The surface of Rpo11 that this binder covered ran along a helix rich in leucine, isoleucine and lysine, then spread onto neighbouring strands and a loop near the N-terminus. Rpo11, the target, is a DNA-directed RNA polymerase subunit from Thermoprotei. All structures and outcomes here were computed, not measured.

Target sequence: MSIDLIPRIKIEKRNDRELIFTLTGDQHGIPNLISKLAIRKPYVSYAAYIVDHPQTSQPRVVIITDGTRDPVDVLIEILIEAKTYAQNLKEAIEKLL

Starting binder: DLIEELKKNGLTTPEAREAVRMIERLKRFMHKLDRLKARLYIMTDGGNSPKAIKAWREVLKDQ

Predicted starting complex, target first:
């Protein structure tokens, strides 16, 4: 199968506490959602969705943890959570039919 | 499944058509999330790791 359908992740900075990345070929909604879910986590000290120049820049997401969690693991957890919400909504809609 | 049944028997009302469209958008959204997760596991653990393989299997089963 082609991987051209996978949104690409470009890591700009990564260490024990910080992850800064962009998503290319993807919708702005996913990076914004990631930042909103990240800031709700108790072990996340900062999260933001940044678009410097909307016509020329890819959206950038920053996740900074308190040092107790690896920010990449946090991102994976966020993706799982978002999928669970989407699955629950899908099932709710199916019940209305 | 339920979506296929509606397409066969009841996809004649605007409400049913809208519901099916919403379900399809959610399926595509979840597929994008699965692909991102698989990519992250490959980048961090390598493509042969158990987590990467499992994540990729989830992506492929929707094909």
């Amino acid at each position: 199968m082609s991987i051209d359908l996978i949104p690409r992740i470009k890591i700009e900075k990564r260490n024990d506490r910080e992850l800064i990345f962009t998503l290319t070929g993807d919708q702005h909604g996913i990076p914004n959602l990631i930042s909103k879910l990240a800031i709700r986590k108790p072990y996340v000290s900062y999260a933001a969705y940044i678009v410097d120049h909307p016509q020329t820049s890819q959206p950038r997401v920053v996740i900074i943890t308190d040092g107790t969690r690896d920010p990449v693991d946090v991102l994976i957890e966020i993706l799982i959570e978002a999928k669970t919400y989407a699955q629950n909504l899908k099932e709710a809609i199916e019940k209305l039919l | 499944d339920l979506i296929e049944e509606l397409k066969k028997n009841g996809l004649t009302t605007p409400e049913a058509r809208e519901a099916v469209r919403m379900i399809e958008r959610l399926k595509r959204f979840m597929h994008k999330l699965d692909r991102l997760k698989a990519r992250l596991y490959i980048m961090t653990d390598g493509g042969n790791s158990p987590k990467a393989i499992k994540a990729w299997r989830e992506v492929l089963k929707d094909q």

The 63-residue minibinder lay against this surface mainly through its second helix, where the swaps fell unless noted. Each candidate was made from the best design so far, the parent sequence, and its swaps were carried forward only if it beat that parent.

The binder bearing Leu26→Val/Met30→Asn was predicted to underperform the parent sequence. Valine still touched the target's Ala86 and Lys90 but no longer reached Leu89, while asparagine kept Lys83 and lost Ala86 and Gln87. The shorter side chains probably covered the target helix less well.

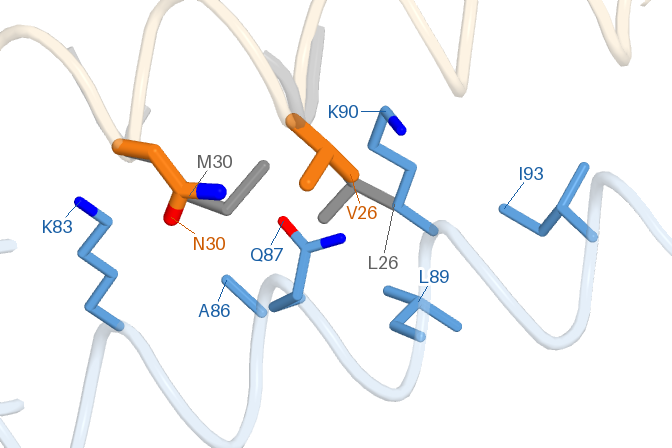
Leu26→Val/Met30→Asn beside target Lys83, Ala86, Leu89 and Lys90, with old side chains gray, new ones orange and target residues blue. These views use one predicted model apiece and draw its polar contacts as dashes; the text goes by what most predictions agree on, which may be fewer bonds.

Against the parent sequence, Phe29→Trp/Leu36→Ile was predicted to make a poorer binder. Tryptophan held phenylalanine's contacts with the target's Ile30 and Leu33 but lost Ala86. Isoleucine kept the target's Pro7, Leu23 and Leu79 and added Ile30. Both replacements were hydrophobic, so shape may have been the problem.

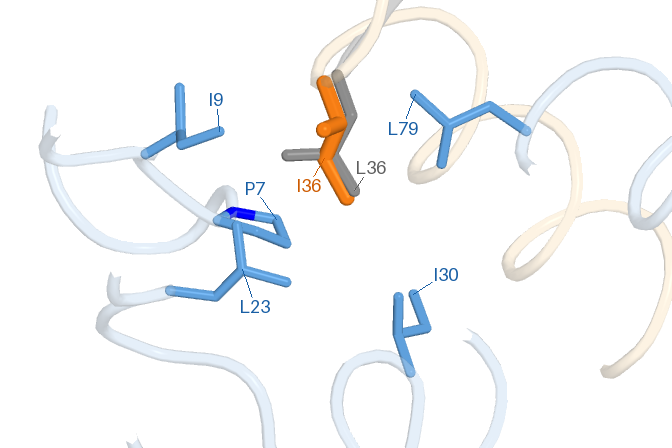
Leu36→Ile among target Pro7, Leu23, Ile30 and Leu79.

Once Lys32→Ser/Arg39→Gln/Thr44→Glu was introduced, the modelled interaction strengthened, and this candidate became the parent sequence. The binder's Arg39 had sat near another positive charge, the target's Arg8; neutral glutamine instead hydrogen-bonded to the target backbone at Pro7 and Ile9. Where threonine had only grazed the target, Glu44 formed a salt bridge with its Arg14 and rested on Val72, despite the negative Asp70 nearby. These gains plausibly outweighed serine's loss of packing against target Ile30, though no swap was tested alone.

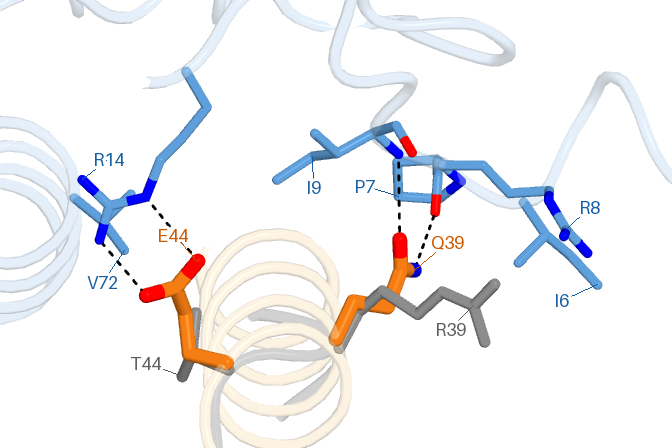
Arg39→Gln/Thr44→Glu with target Pro7, Arg8, Ile9, Arg14 and Val72.

Leu36→Ala/Lys37→Glu in the binder weakened predicted binding. Leucine had nestled among the target's Pro7, Arg8, Ile9, Leu23 and Ile30, whereas alanine met only Ile9 and Leu79, probably leaving a hollow. Glutamate kept target Ile80 but lost Ile76, and the binder's Gln39 gave up its hydrogen bond to target Pro7.

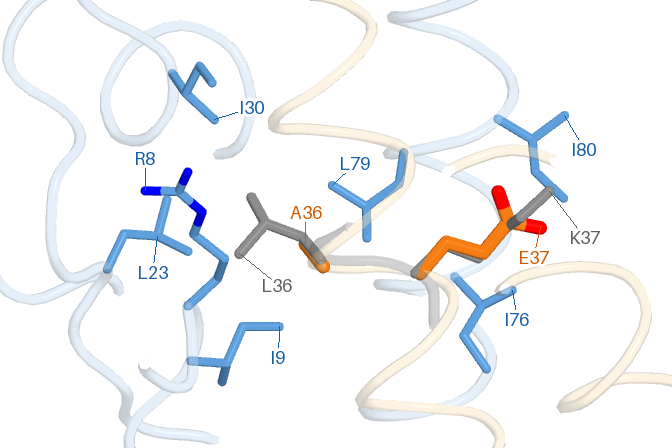
Leu36→Ala/Lys37→Glu near target Ile9, Leu23, Ile76, Leu79 and Ile80.

The candidate carrying Phe29→Asn/Met30→Leu fell far behind the parent sequence in the predictions. The phenylalanine ring had spanned the target's His28, Ile30, Leu33 and Ala86, and asparagine retained just Ile30. Leucine preserved methionine's contacts apart from target Lys90. Losing the ring from a largely nonpolar site seemed the likelier cause.

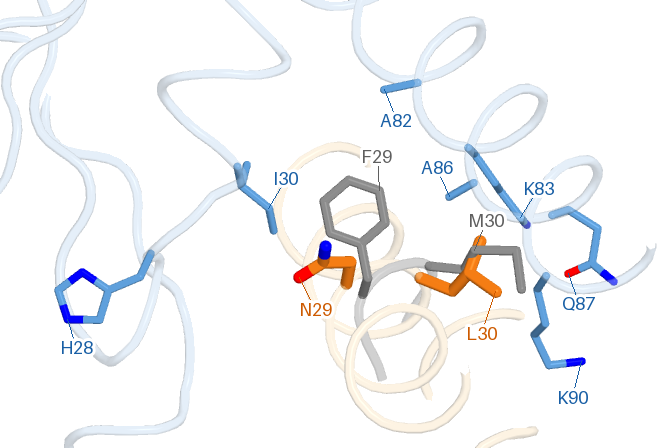
Phe29→Asn/Met30→Leu facing target His28, Ile30, Ala86 and Lys90.

Compared with the parent sequence, Ala19→Ile/Leu26→Gly/Met30→Ile was expected to give a much poorer binder. Glycine lost leucine's hold on the target's Ala86, Leu89 and Lys90, and its flexibility may also have loosened the helix. Position 19 lost target Leu97 and only brushed Ile93, while position 30 let go of target Lys90.

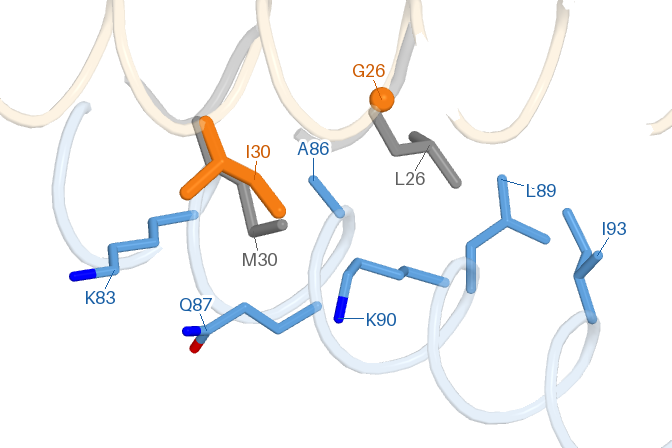
Leu26→Gly/Met30→Ile along target Lys83, Ala86, Leu89 and Lys90.

With Tyr41→Val/Met43→Phe in place, the computed interaction weakened. Tyrosine had leaned on the target's Ile76, but the shorter valine found no lasting partner. Phenylalanine kept methionine's contact with target Ile11 and added Arg14, apparently without making up the difference.

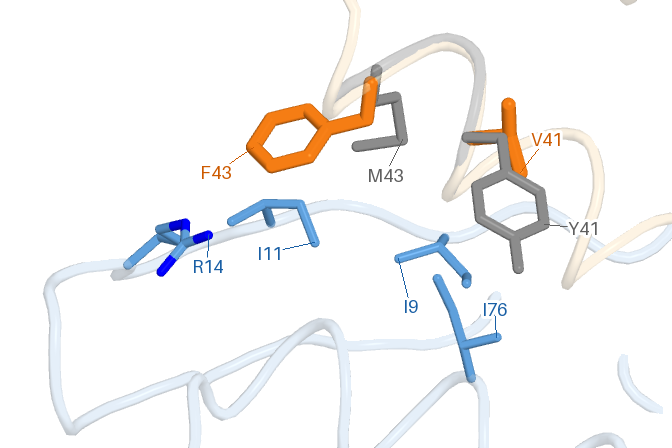
Tyr41→Val/Met43→Phe beside target Ile11, Arg14 and Ile76.

Arg28→Val/Lys37→Ser/Leu40→Lys sharply weakened predicted binding. This candidate could not be placed reliably on the target, so only the old contacts offered clues. The binder's Arg28 had scarcely met target His28, but Lys37 had lain across target Ile76 and Ile80, and Leu40 against target Ile9, Leu75 and Ile76. Putting a charge into that last, oily cluster was a plausible source of trouble.

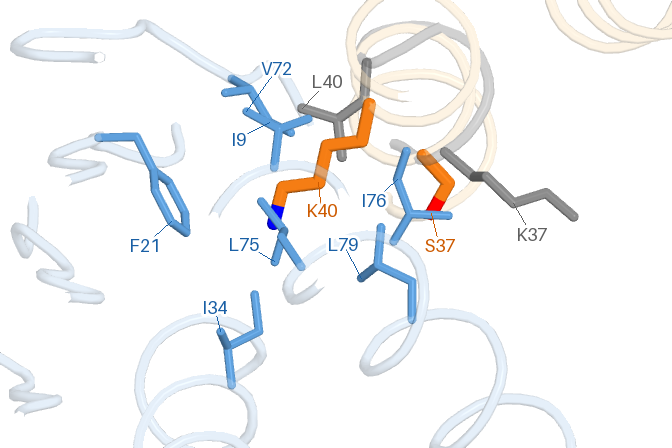
Lys37→Ser/Leu40→Lys laid onto the parent's pose, near target Ile9, Leu75 and Ile76.

The binder with Ala16→Leu/Met30→His/Met43→Phe was predicted to trail the parent sequence. Met30 had stretched along the target's Lys83, Ala86, Gln87 and Lys90; the stiffer, more polar histidine reached only Lys83, which may explain the decline. Position 16 still just skimmed target Leu97, and Phe43 again met target Ile11 and Arg14.

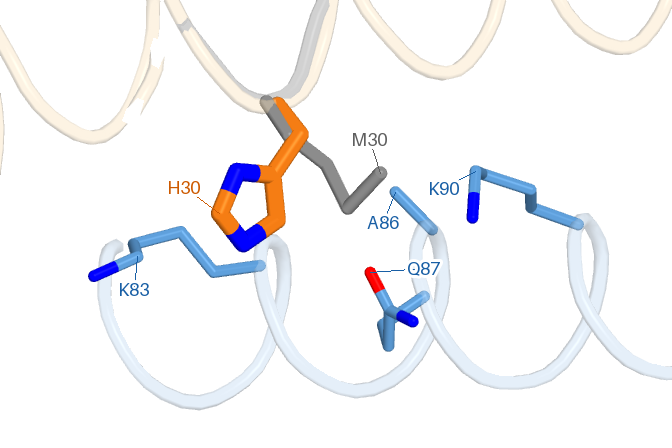
Met30→His against target Lys83, Ala86, Gln87 and Lys90.

Relative to the parent sequence, Lys37→Trp/Tyr41→Ile left a poorer binder in the model. Firm contacts with the target's Ile76 and Ile80 gave way to glancing ones. Lysine's flexible hydrocarbon stem can serve as a packing surface, and greasier side chains did not appear to fit here as well as the original pair.

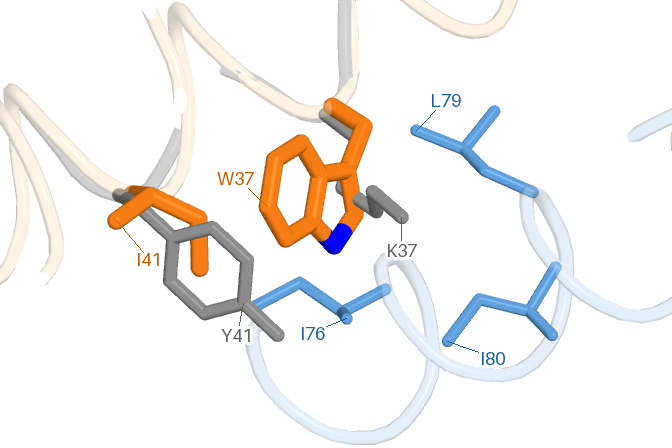
Lys37→Trp/Tyr41→Ile over target Ile76, Leu79 and Ile80.

After Lys7→Ile/Met43→Arg/Asp62→Ser was introduced, the predicted interaction stayed about the same. Binder positions 7, in the first helix, and 62, in the tail, had no stable target contact before or after. Arginine lay against the target's Ile11 as methionine had, presumably using its long stem.

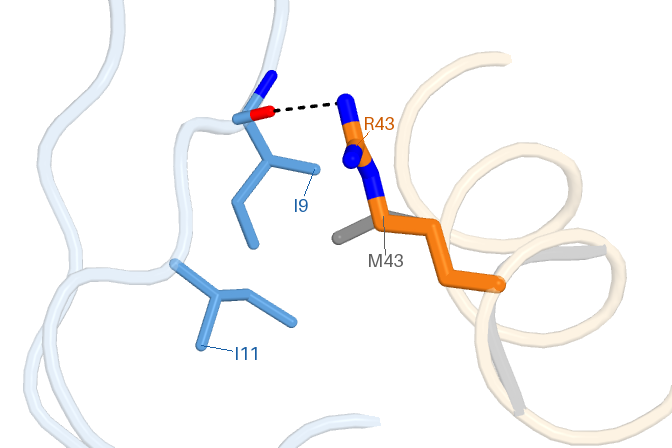
Met43→Arg next to target Ile9 and Ile11.

Ala19→Met/Phe29→Tyr/Met30→Gln greatly weakened computed binding. Methionine extended position 19's reach from target Leu97 to Ile93 and Leu96. Tyrosine hydrogen-bonded to the backbone of target His28 but lost Leu33 and Ala86, and glutamine traded packing against target Gln87 and Lys90 for hydrogen bonds. Polar groups must shed water to enter an interface, and the new bonds may not have repaid that cost.

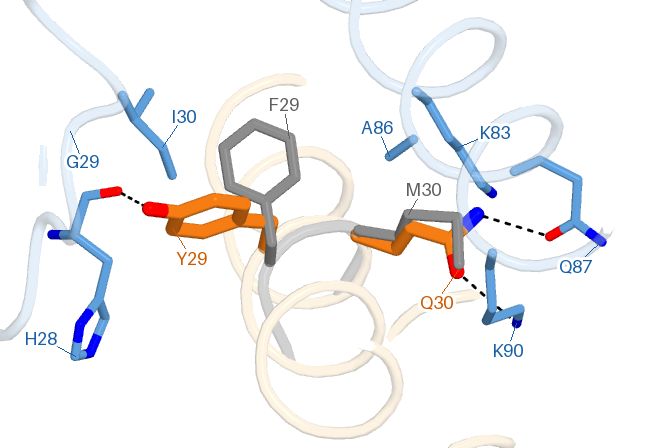
Phe29→Tyr/Met30→Gln with target His28, Ile30, Gln87 and Lys90.

The binder bearing Met30→Ile/Arg35→Val was predicted to outperform the parent sequence and replaced it. Isoleucine covered the same target residues as methionine, Lys83, Ala86, Gln87 and Lys90, and valine sat on target Ile6 as arginine had. The binder's Gln39 gained packing against target Ile9, but other contacts disappeared, so the contacts gave no clear explanation. Less flexible side chains, or less positive charge near the target's Arg8, may have helped. The result also suggested that Met30→Ile had been let down earlier by its companion swaps.

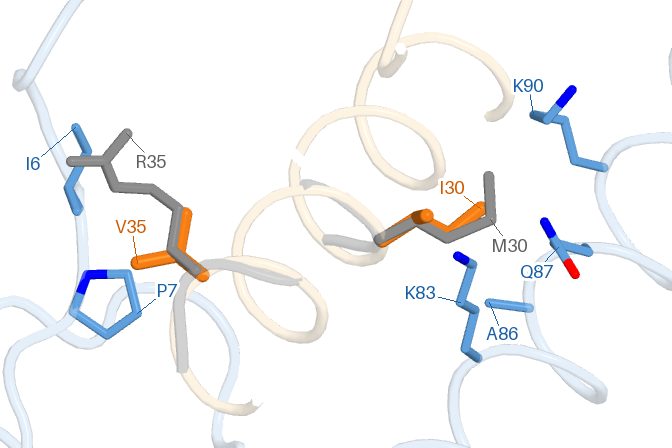
Met30→Ile/Arg35→Val beside target Ile6, Lys83, Ala86, Gln87 and Lys90.

Against this new parent sequence, Ile42→Ser/Met43→Arg was predicted to leave the binder essentially unchanged. Neither residue at position 42 engaged the target. Arginine exchanged packing against the target's Ile9 and Ile11 for a hydrogen bond to the Ile9 backbone, while approaching the positive Arg8. Gains and losses perhaps cancelled.

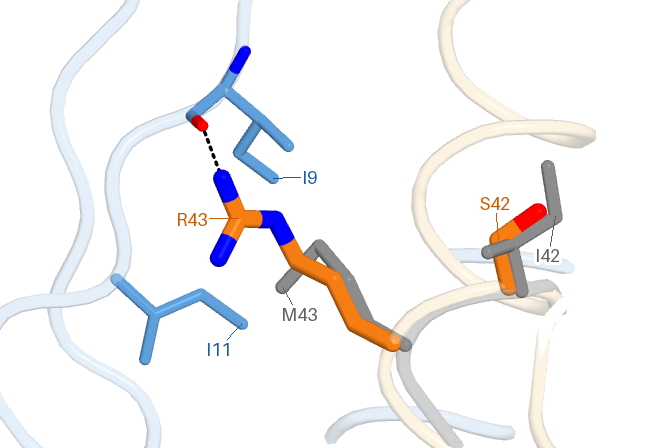
Ile42→Ser/Met43→Arg near target Ile9 and Ile11.

With Leu2→Met/Met43→Arg introduced, the modelled interaction persisted at about the same strength. Methionine in the first helix reached the target's Glu94, where the parent's leucine made no consistent contact. Arginine lost target Ile11 but both touched Ile9 and hydrogen-bonded to its backbone, seemingly an even trade.

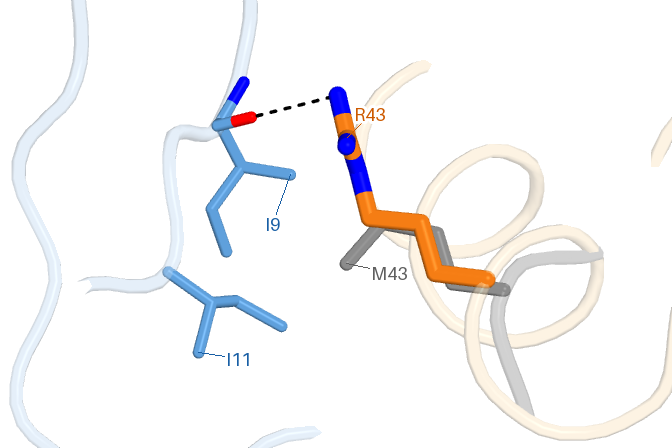
Met43→Arg alongside target Ile9 and Ile11.

Val59→Ala/Leu60→Val in the binder's third helix weakened predicted binding. Neither position held a steady target contact in parent or candidate, so the interface did not explain the result. Smaller side chains may have loosened the binder's own fold.

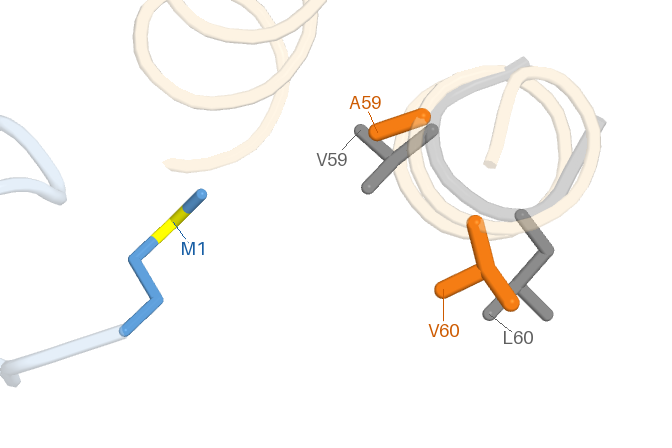
Val59→Ala/Leu60→Val with target Met1.

The candidate carrying Leu2→Met/Glu5→Arg/Met43→Arg was predicted to perform like the parent sequence. In the first helix, methionine touched the target's Glu94 and Leu97, while position 5 stayed out of the interface despite its reversed charge. Arg43 again replaced packing with a hydrogen bond to the backbone of target Ile9.

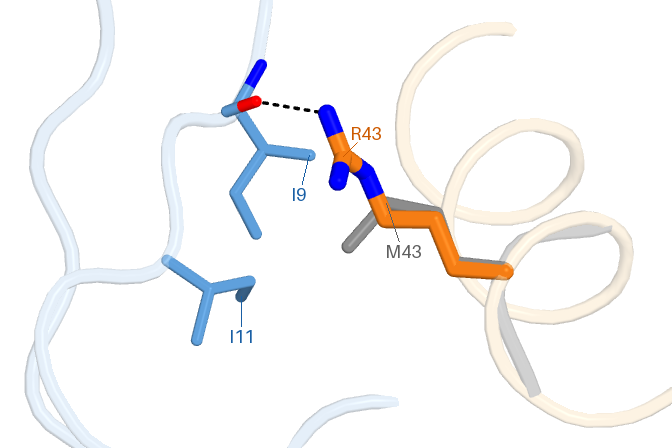
Met43→Arg facing target Ile9 and Ile11.

The best design overall carried Met30→Ile/Lys32→Ser/Arg35→Val/Arg39→Gln/Thr44→Glu. It was predicted to bind better than the starting binder, with a confidently modelled interface.

Final binder: DLIEELKKNGLTTPEAREAVRMIERLKRFIHSLDVLKAQLYIMEDGGNSPKAIKAWREVLKDQ

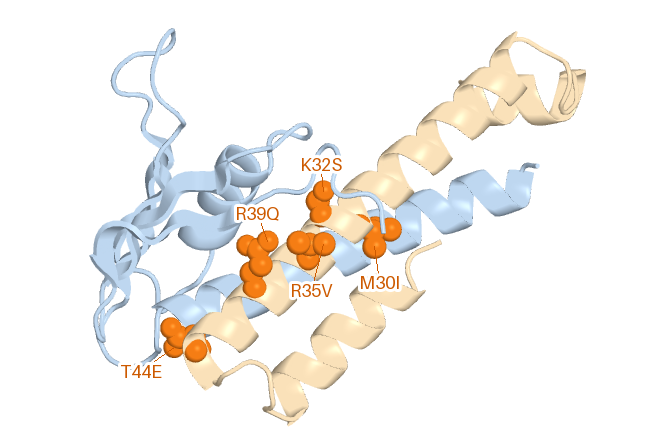
The whole final complex, with the target pale blue, the binder pale orange and side chains that differ from the start as orange spheres.

Against Rpo11, the predictions favored a helix with a closely fitted nonpolar face: binder Leu26 and Ile30 along the target helix, an unmodified phenylalanine ring at 29, and leucines at 36 and 40 between the target's helix and strands. The binder's long Lys37 and Tyr41 covered the patch around target Ile76. Toward the edge, the favored combination was small residues at 32 and 35, a neutral hydrogen-bonding side chain at 39 for the target backbone, and an acid at 44 facing target Arg14. Binder position 43 accepted methionine or arginine.

Because the swaps came in groups, these individual preferences remained inferences. The predictions went against candidates that shrank the central hydrophobic side chains, made them polar or charged, put tryptophan at 29 or 37, or trimmed the third helix. New hydrogen bonds accompanied a predicted gain only when the nonpolar centre stayed intact.